Researcher: This site on the bacterial ribosomal silencing factor RsfS mixes exposed aromatic and aliphatic side chains with charged loops, so a binder has to cover greasy surface while accommodating the polar groups around it.

The target sequence is: MCTYTEPDWEDVIEPANLARKIAAIASDALATEILVLDIHELSTIADYFVIGSTGNPRHLRAVTEKIGRELREDGIHPLRVEGQPETGWIVLDYGSIIVHMFTEEQRAFYRLEELWSGAQRLLLIQ

The starting minibinder, 64 residues long, is: MSDRDLEKFLNTMRELAEHRAEPIERVLESSDPETIEEEIEEVLHGFGILFRLAIRRFLREVNR

A model of the two together, with the target as the first chain:
């Protein structure tokens, strides 16, 4: 009998649900000010952004590694990873979803979410 | 590629270019002259990430 763990493909395939799952993973790792933006109508960069804050570079590394691990368990891999924990900004490019994890200082410096102030905010976790 | 898709892409590029100026202005107003170039390079690098994401997404859409 072929045992298969059916992938939870509805969660994997639907980008909005995946963006919410990424936000939940970041929250479980104690990231703060987690924001899910629907930017599909405003931009060609992606359909969704997930933006979050961390306390320091070690925390930034831990959060982004946890996101990577849990999504990999679901068969989801990033197209690209940019940045390093010591820079205070890591980007995980999942195609239709771009994850931006920052240290608090770099989040305030770039003010990335202001570029998308007209976007629908699907989720905010303080 | 539709005209709507191209217009949306060009608008994204314009918005990114406009918002790049604000952090540069903050660096120029508040930074030590000895570090100012390095700080500006860091701003440009950060926005370079966003520009590359936009271009890569657009090229993927064109190549479908």
């Amino acid at each position: 009998m072929c045992t298969y763990t059916e992938p939870d493909w509805e969660d994997v395939i639907e980008p909005a649900n995946l963006a919410r799952k990424i936000a939940a993973i970041a929250s479980d790792a104690l990231a703060t000010e987690i924001l899910v933006l629907d930017i599909h109508e405003l931009s060609t960069i992606a359909d969704y952004f997930v933006i979050g804050s961390t306390g320091n570079p070690r925390h930034l590394r831990a959060v982004t590694e946890k996101i990577g691990r849990e999504l990999r368990e679901d068969g989801i891999h990033p197209l690209r990873v940019e940045g390093q924990p010591e820079t205070g900004w890591i980007v995980l490019d999942y195609g239709s979803i771009i994850v931006h994890m920052f240290t608090e200082e770099q989040r305030a410096f770039y003010r990335l979410e202001e570029l998308w102030s007209g976007a629908q905010r699907l989720l905010l976790i303080q | 590629m539709s005209d709507r898709d191209l217009e949306k892409f060009l608008n994204t590029m314009r918005e990114l270019a406009e918002h790049r100026a604000e952090p540069i202005e903050r660096v120029l107003e508040s930074s030590d002259p000895e570090t100012i170039e390095e700080e500006i390079e860091e701003v440009l690098h950060g926005f370079g990430i966003l520009f590359r994401l936009a271009i890569r997404r657009f090229l993927r859409e064109v190549n479908r």

Modeller: All structures and binding effects here are computed, not measured. Two binder helices meet the target, and each candidate makes its substitutions in the best binder so far, the running best.

Researcher: S30D changes a serine in helix 1 that has no lasting contact with the target. Does this variant bind less well than the starting design?

Modeller: No, it is predicted to bind better, and it becomes the running best. Asp30 makes no lasting contact either, so the interface does not explain the gain.

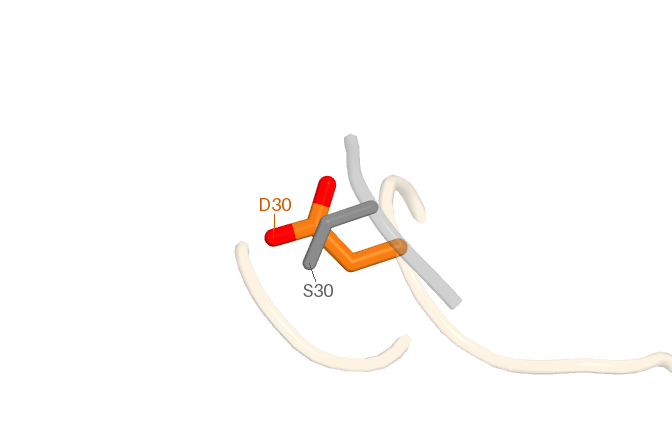
S30D, with the old side chain gray and the new one orange; target residues, blue in close-ups, are too distant to appear here. Only one of the repeated predictions is pictured each time, with dashes for its possible hydrogen bonds; the text goes by what most predictions agree on, which may be fewer bonds.

Researcher: In helix 2, Leu50 rests against target Trp89 and Leu112, while Arg57 touches target Ile45 and Ala46 and forms a salt bridge with Asp47. L50F with R57L would impair recognition. True?

Modeller: True, predicted recognition is severely impaired. No reliable bound arrangement emerges. Phenylalanine may crowd its site, and leucine cannot keep the salt bridge, but their effects cannot be separated.

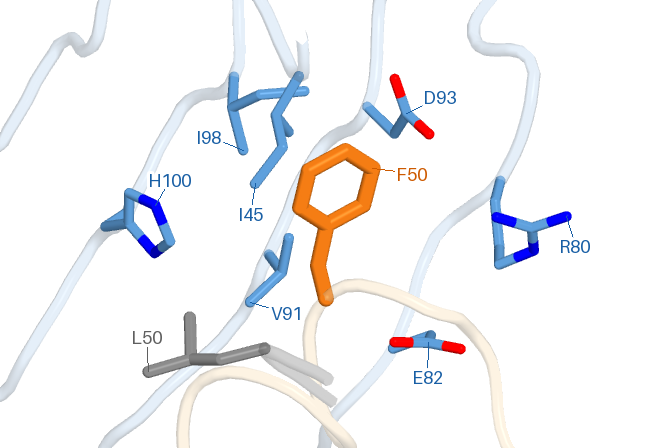
L50F among target residues including Ile45, Val91, Ile98 and His100.

Researcher: In helix 1, Lys8 hydrogen-bonds to the backbone of target His40 and lies against Ser43 and Thr44, while binder Glu15 grazes target Leu115. Is binding impaired by K8Y with E15L?

Modeller: Yes, predicted binding is impaired. The binder's placement becomes uncertain. Losing the flexible amine that reaches the target backbone is a plausible cause, though E15L may contribute.

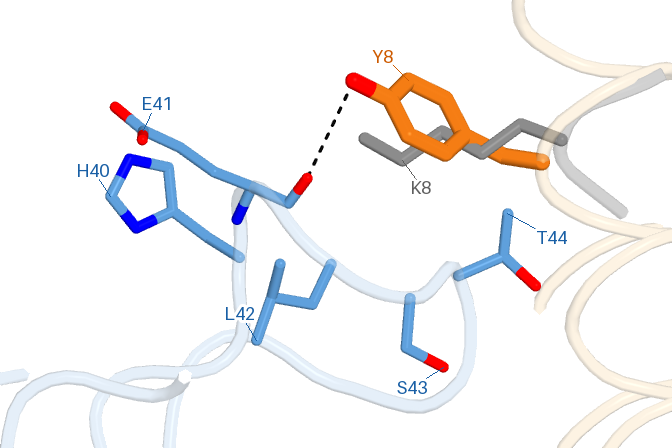
K8Y beside the target loop from His40 to Thr44.

Researcher: Phe9 in helix 1 only brushes target Thr44, and binder Leu50 meets target Trp89 and Leu112. Is F9Y with L50N likely to hurt the interaction?

Modeller: Yes, it is expected to hurt badly. There is no dependable pose to inspect. Asparagine may put a polar amide against a greasy surface with little to repay its lost water, but F9Y cannot be cleared of blame.

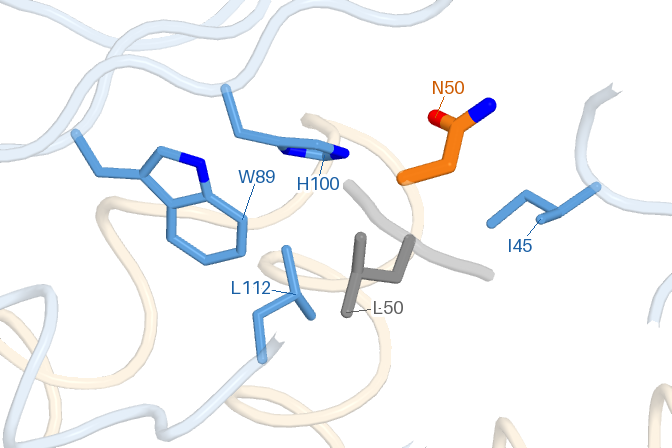
L50N, overlaid on the earlier pose, with target Ile45, Trp89, His100 and Leu112.

Researcher: Ala54 in helix 2 sits against target Ile45. Does the A54F variant bind less well than the running best?

Modeller: Yes, less well in the prediction. The ring keeps target Ile45 and reaches Phe49 and Trp116. Although other contacts also form, binder Lys8 and Thr12 lose hydrogen bonds to the target backbone, and binder Ile49 leaves target Val91. The added bulk may shift how both helices sit.

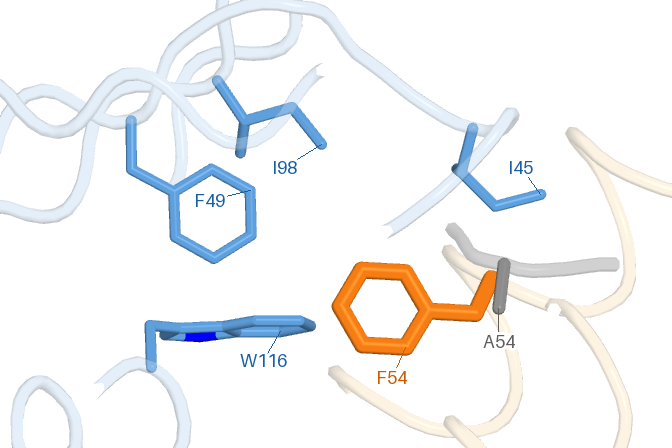
A54F with target Ile45, Phe49, Ile98 and Trp116.

Researcher: Also in helix 2, Leu53 contacts target Ile45, Asp93 and Ile98, while Arg60 skims target Leu79 and Gly95. L53K with R60E would impair recognition. True?

Modeller: Not true; predicted recognition improves greatly, and both substitutions carry forward. Lys53 keeps the leucine's three neighbours, adding a salt bridge to target Asp93 and a hydrogen bond to the Gly95 backbone. Binder Glu60 has no stable partner. Lysine probably suits this spot because its hydrocarbon stem packs while its tip pairs with the acid, though its share of the gain is not isolated.

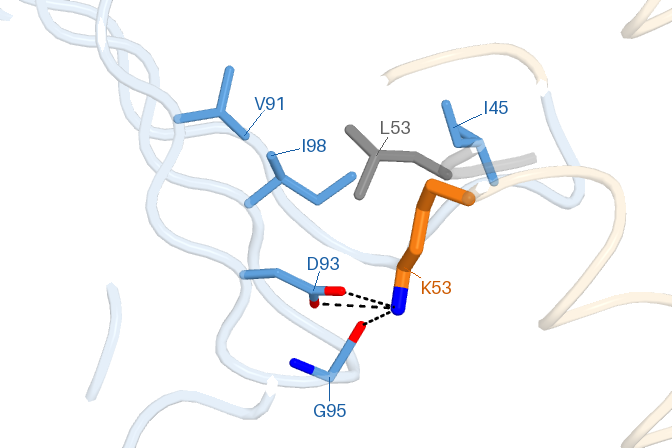
L53K with target Ile45, Val91, Asp93, Gly95 and Ile98.

Researcher: K53E and R56H replace that lysine, paired with target Asp93, and a helix 2 arginine lying against the like-charged target Arg80. Is binding impaired?

Modeller: Yes, computed binding is severely impaired. The binder finds no convincing placement. Glutamate would face target Asp93 with the same charge, plausibly turning attraction into repulsion. The histidine's effect is unknown.

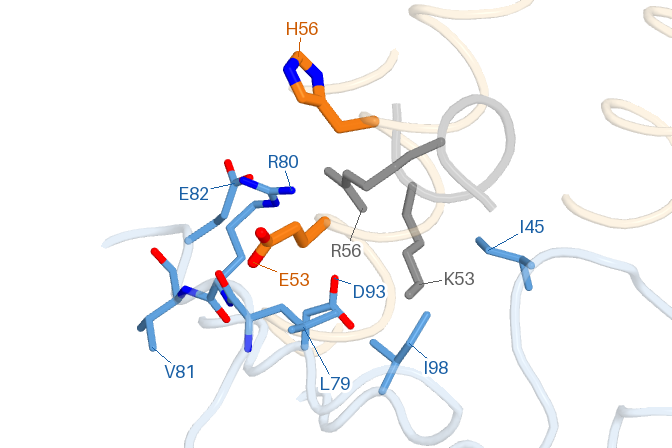
K53E and R56H, overlaid on the earlier pose, near target Ile45, Arg80, Glu82, Asp93 and Ile98.

Researcher: Glu15 in helix 1 lightly touches target Leu42, Leu115 and Trp116, and Gly46 in helix 2 scarcely reaches target Trp89. Is E15D with G46M likely to hurt?

Modeller: No, it is predicted to help, and this becomes the running best. Asp15 settles against target Leu115, and Met46 covers target Gly83 and Trp89. Methionine may fill space that glycine leaves empty, and it generally favors a helix more, but either substitution could contribute.

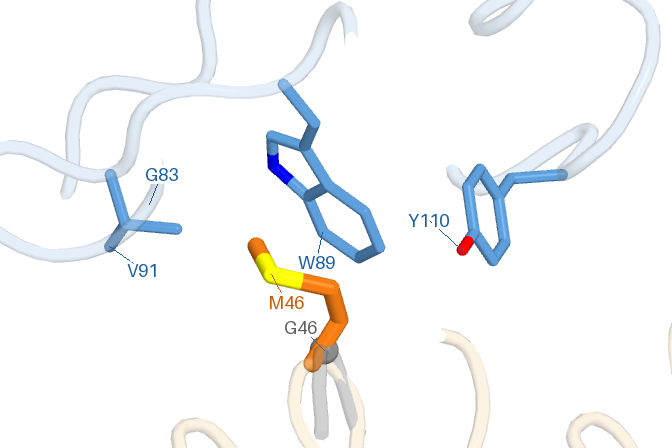
G46M with target Gly83, Trp89, Val91 and Tyr110.

Researcher: In helix 1, Lys8 bonds to the target His40 backbone and touches Thr44, while Leu16 grazes target Leu115 and Trp116. Does the variant with K8E and L16R bind less well?

Modeller: Yes, it is modelled to bind far less well. No trustworthy complex forms. Glutamate cannot donate the lysine's hydrogen bond, and arginine would bring charge toward nonpolar side chains, so either may be responsible.

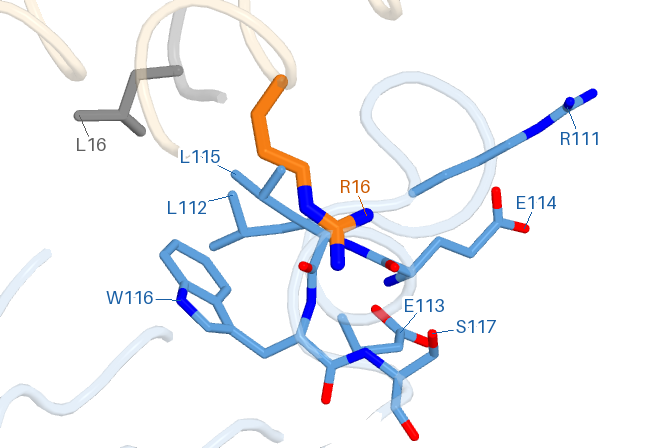
L16R, overlaid on the earlier pose, beside target Arg111 through Ser117.

Researcher: Val43 in helix 2 nestles against target Phe109 and Tyr110. V43E would impair recognition. True?

Modeller: True, predicted recognition is greatly impaired. Glu43 still touches target Tyr110 and even hydrogen-bonds to it, but both it and binder Val27 lose target Phe109. One new bond probably cannot repay the cost of partly burying a charge against aromatic rings.

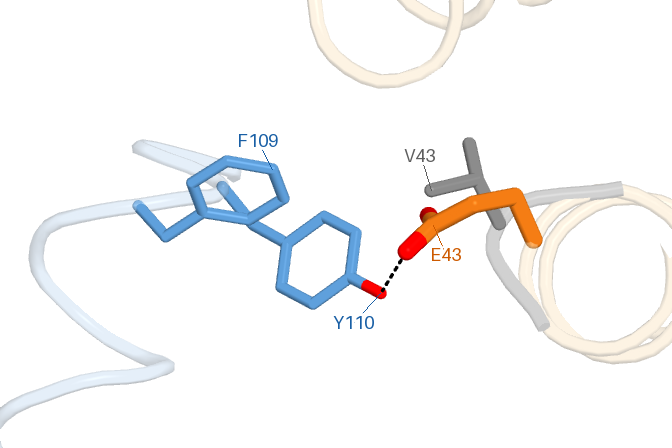
V43E with target Phe109 and Tyr110.

Researcher: R4K changes a helix 1 arginine that forms a salt bridge with target Glu41, and V43S changes the same valine beside target Phe109 and Tyr110. Is binding impaired by the pair?

Modeller: Yes, modelled binding is impaired. Lys4 holds no persistent contact, and Ser43 keeps only target Tyr110. Binder Thr12 also loses its hydrogen bond to the target's own Ser43. A small polar residue may cover the aromatic patch poorly, consistent with V43E, though R4K could share the cost.

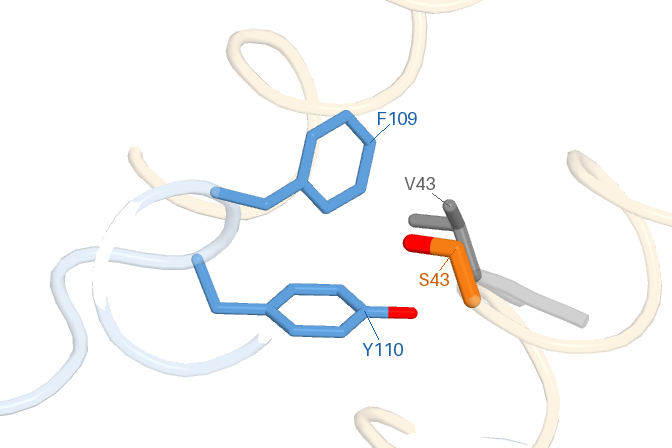
V43S with target Phe109 and Tyr110.

Researcher: Binder Lys8 engages the target at His40 and Thr44, and binder Leu50 now leans on target Trp89. Is K8R with L50I likely to hurt the interaction?

Modeller: Yes, the prediction is that it hurts. Arg8 keeps the lysine's partners and adds a hydrogen bond to the target Ser43 backbone, while Ile50 touches target Trp89, His100 and Leu112. Binder Arg57, however, loses its hold on target Ser96 and the Thr44 backbone. That may offset the gains, but the contacts give no clear explanation.

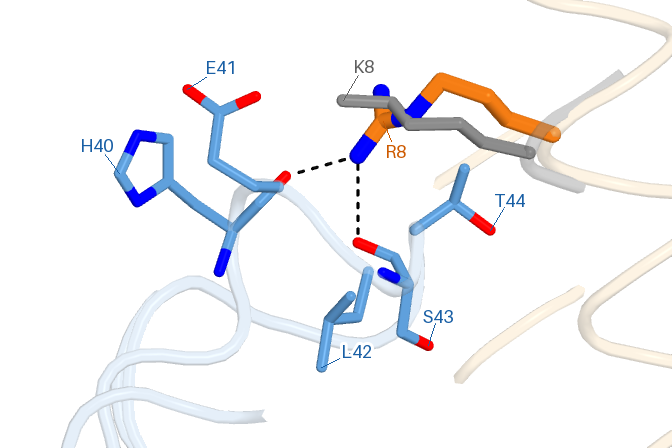
K8R beside the target loop from His40 to Thr44.

Researcher: Glu7 in helix 1 has no regular target partner. Binder Lys53 lies along target Ile45 and Ile98 and bonds to Asp93 and Gly95. Does the variant with E7R and K53F bind less well?

Modeller: Yes, it is predicted to bind less well. Arg7 remains unengaged. Phe53 contacts target Ile45, Val91, Asp93 and Ile98 but makes neither polar bond, and binder Val27 and Val43 slip off target Phe109. This suggests that packing alone cannot replace the lysine's charged tip, although E7R is not tested separately.

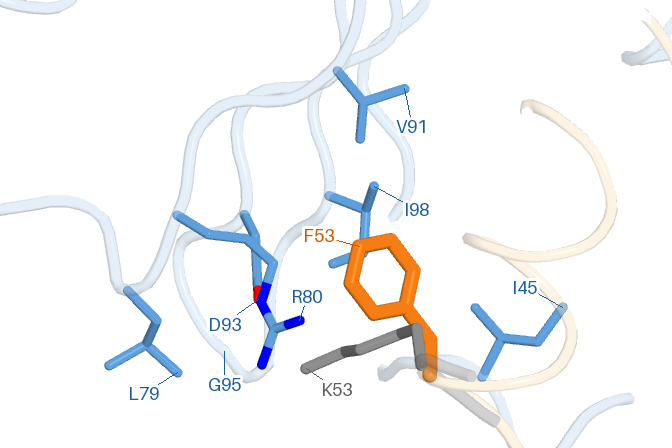
K53F among target residues including Ile45, Val91, Asp93, Gly95 and Ile98.

Researcher: Binder Ala54 touches target Ile45. Binder Arg57 pairs with target Asp47, bonds to the Thr44 and Gly95 backbones, and contacts Ile45, Ala46 and Ser96. A54F with R57F would impair recognition. True?

Modeller: True, computed recognition suffers heavily. No bound geometry can be trusted. A54F is already unfavorable alone in an earlier candidate, and removing the arginine's polar network probably compounds the damage.

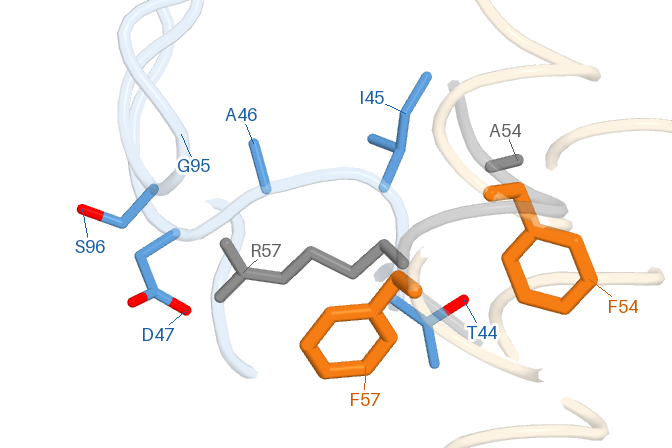
R57F and A54F, overlaid on the earlier pose, with target Thr44 through Asp47, Gly95 and Ser96.

Researcher: In helix 1, Arg4 pairs with target Glu41. Arg26 rests on target Phe109 and bonds to its backbone, close to the positive target Arg111. Is binding impaired by R4L with R26W?

Modeller: No, predicted binding is roughly preserved, and the running best stays. Leu4 loses the salt bridge, while Trp26 lies against target Phe109 without the hydrogen bond. Those bonds may matter little, or relief of the repulsion from target Arg111 may balance their loss.

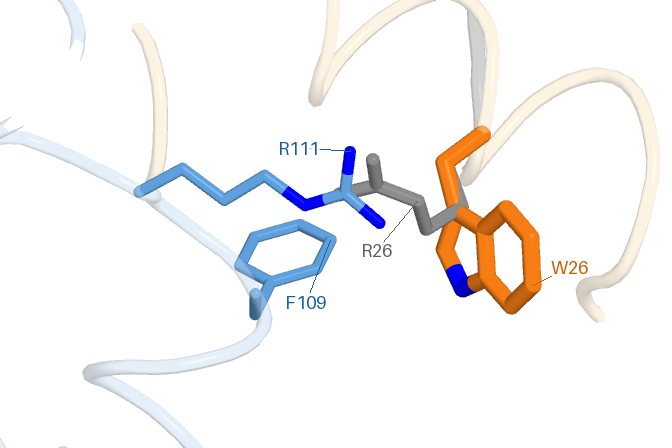
R26W with target Phe109 and Arg111.

Researcher: Pro23 in helix 1 contacts target Phe109 and Tyr110, and Ile49 in helix 2 contacts target Glu82 and Val91. Is P23T with I49A likely to hurt?

Modeller: No, it is expected to help, and both are kept. Thr23 retains both aromatic partners, while Ala49 keeps only target Glu82. Binder Glu42 gains a hydrogen bond to target Thr87, and binder Val43 loses target Phe109. Replacing proline may relax helix 1, and the smaller alanine may let helix 2 settle differently, but neither effect is isolated.

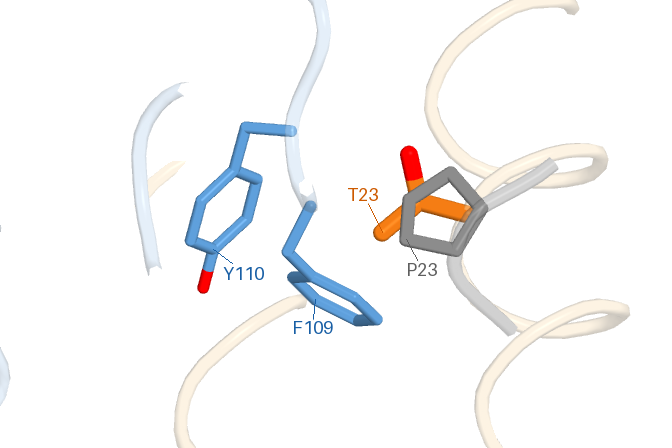
P23T with target Phe109 and Tyr110.

Researcher: Which design is best overall?

Modeller: The one carrying S30D, L53K, R60E, E15D, G46M, P23T and I49A. It is predicted to bind far better than the start, with a confidently modelled interface.

Its sequence is: MSDRDLEKFLNTMRDLAEHRAETIERVLEDSDPETIEEEIEEVLHMFGALFRKAIRRFLEEVNR

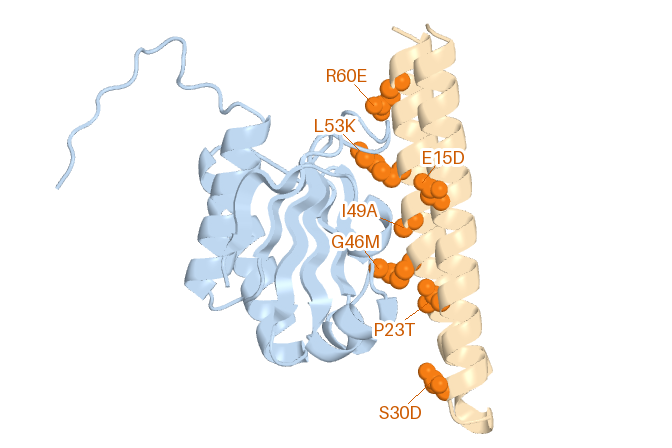
The whole final complex, with the target pale blue, the binder pale orange and side chains that differ from the start as orange spheres.

Researcher: What does this target want from a binder?

Modeller: The predictions favor long, positive side chains where the target offers acids and backbone carbonyls. Binder Lys53 serves target Asp93 and Gly95, binder Arg57 serves target Asp47 and nearby backbone, and binder Lys8 reaches the target His40 backbone.

Elsewhere they favor fitted nonpolar packing: binder Met46 and Leu50 on target Trp89, binder Val43 and Phe47 on target Tyr110, and a small Ala54 against target Ile45. Binder Thr23 and Val27 cover target Phe109, whereas the arginines at binder positions 4 and 26 appear replaceable.

The clearest things to avoid in the binder are an acid at 43 and a bulky ring at 54, each unfavorable alone. Paired substitutions also argue against acids or aromatics at 8 and 53, and against replacing Leu50 or Arg57. Extra contacts need not improve predicted binding, particularly when existing hydrogen bonds to the target's loops are lost along the way.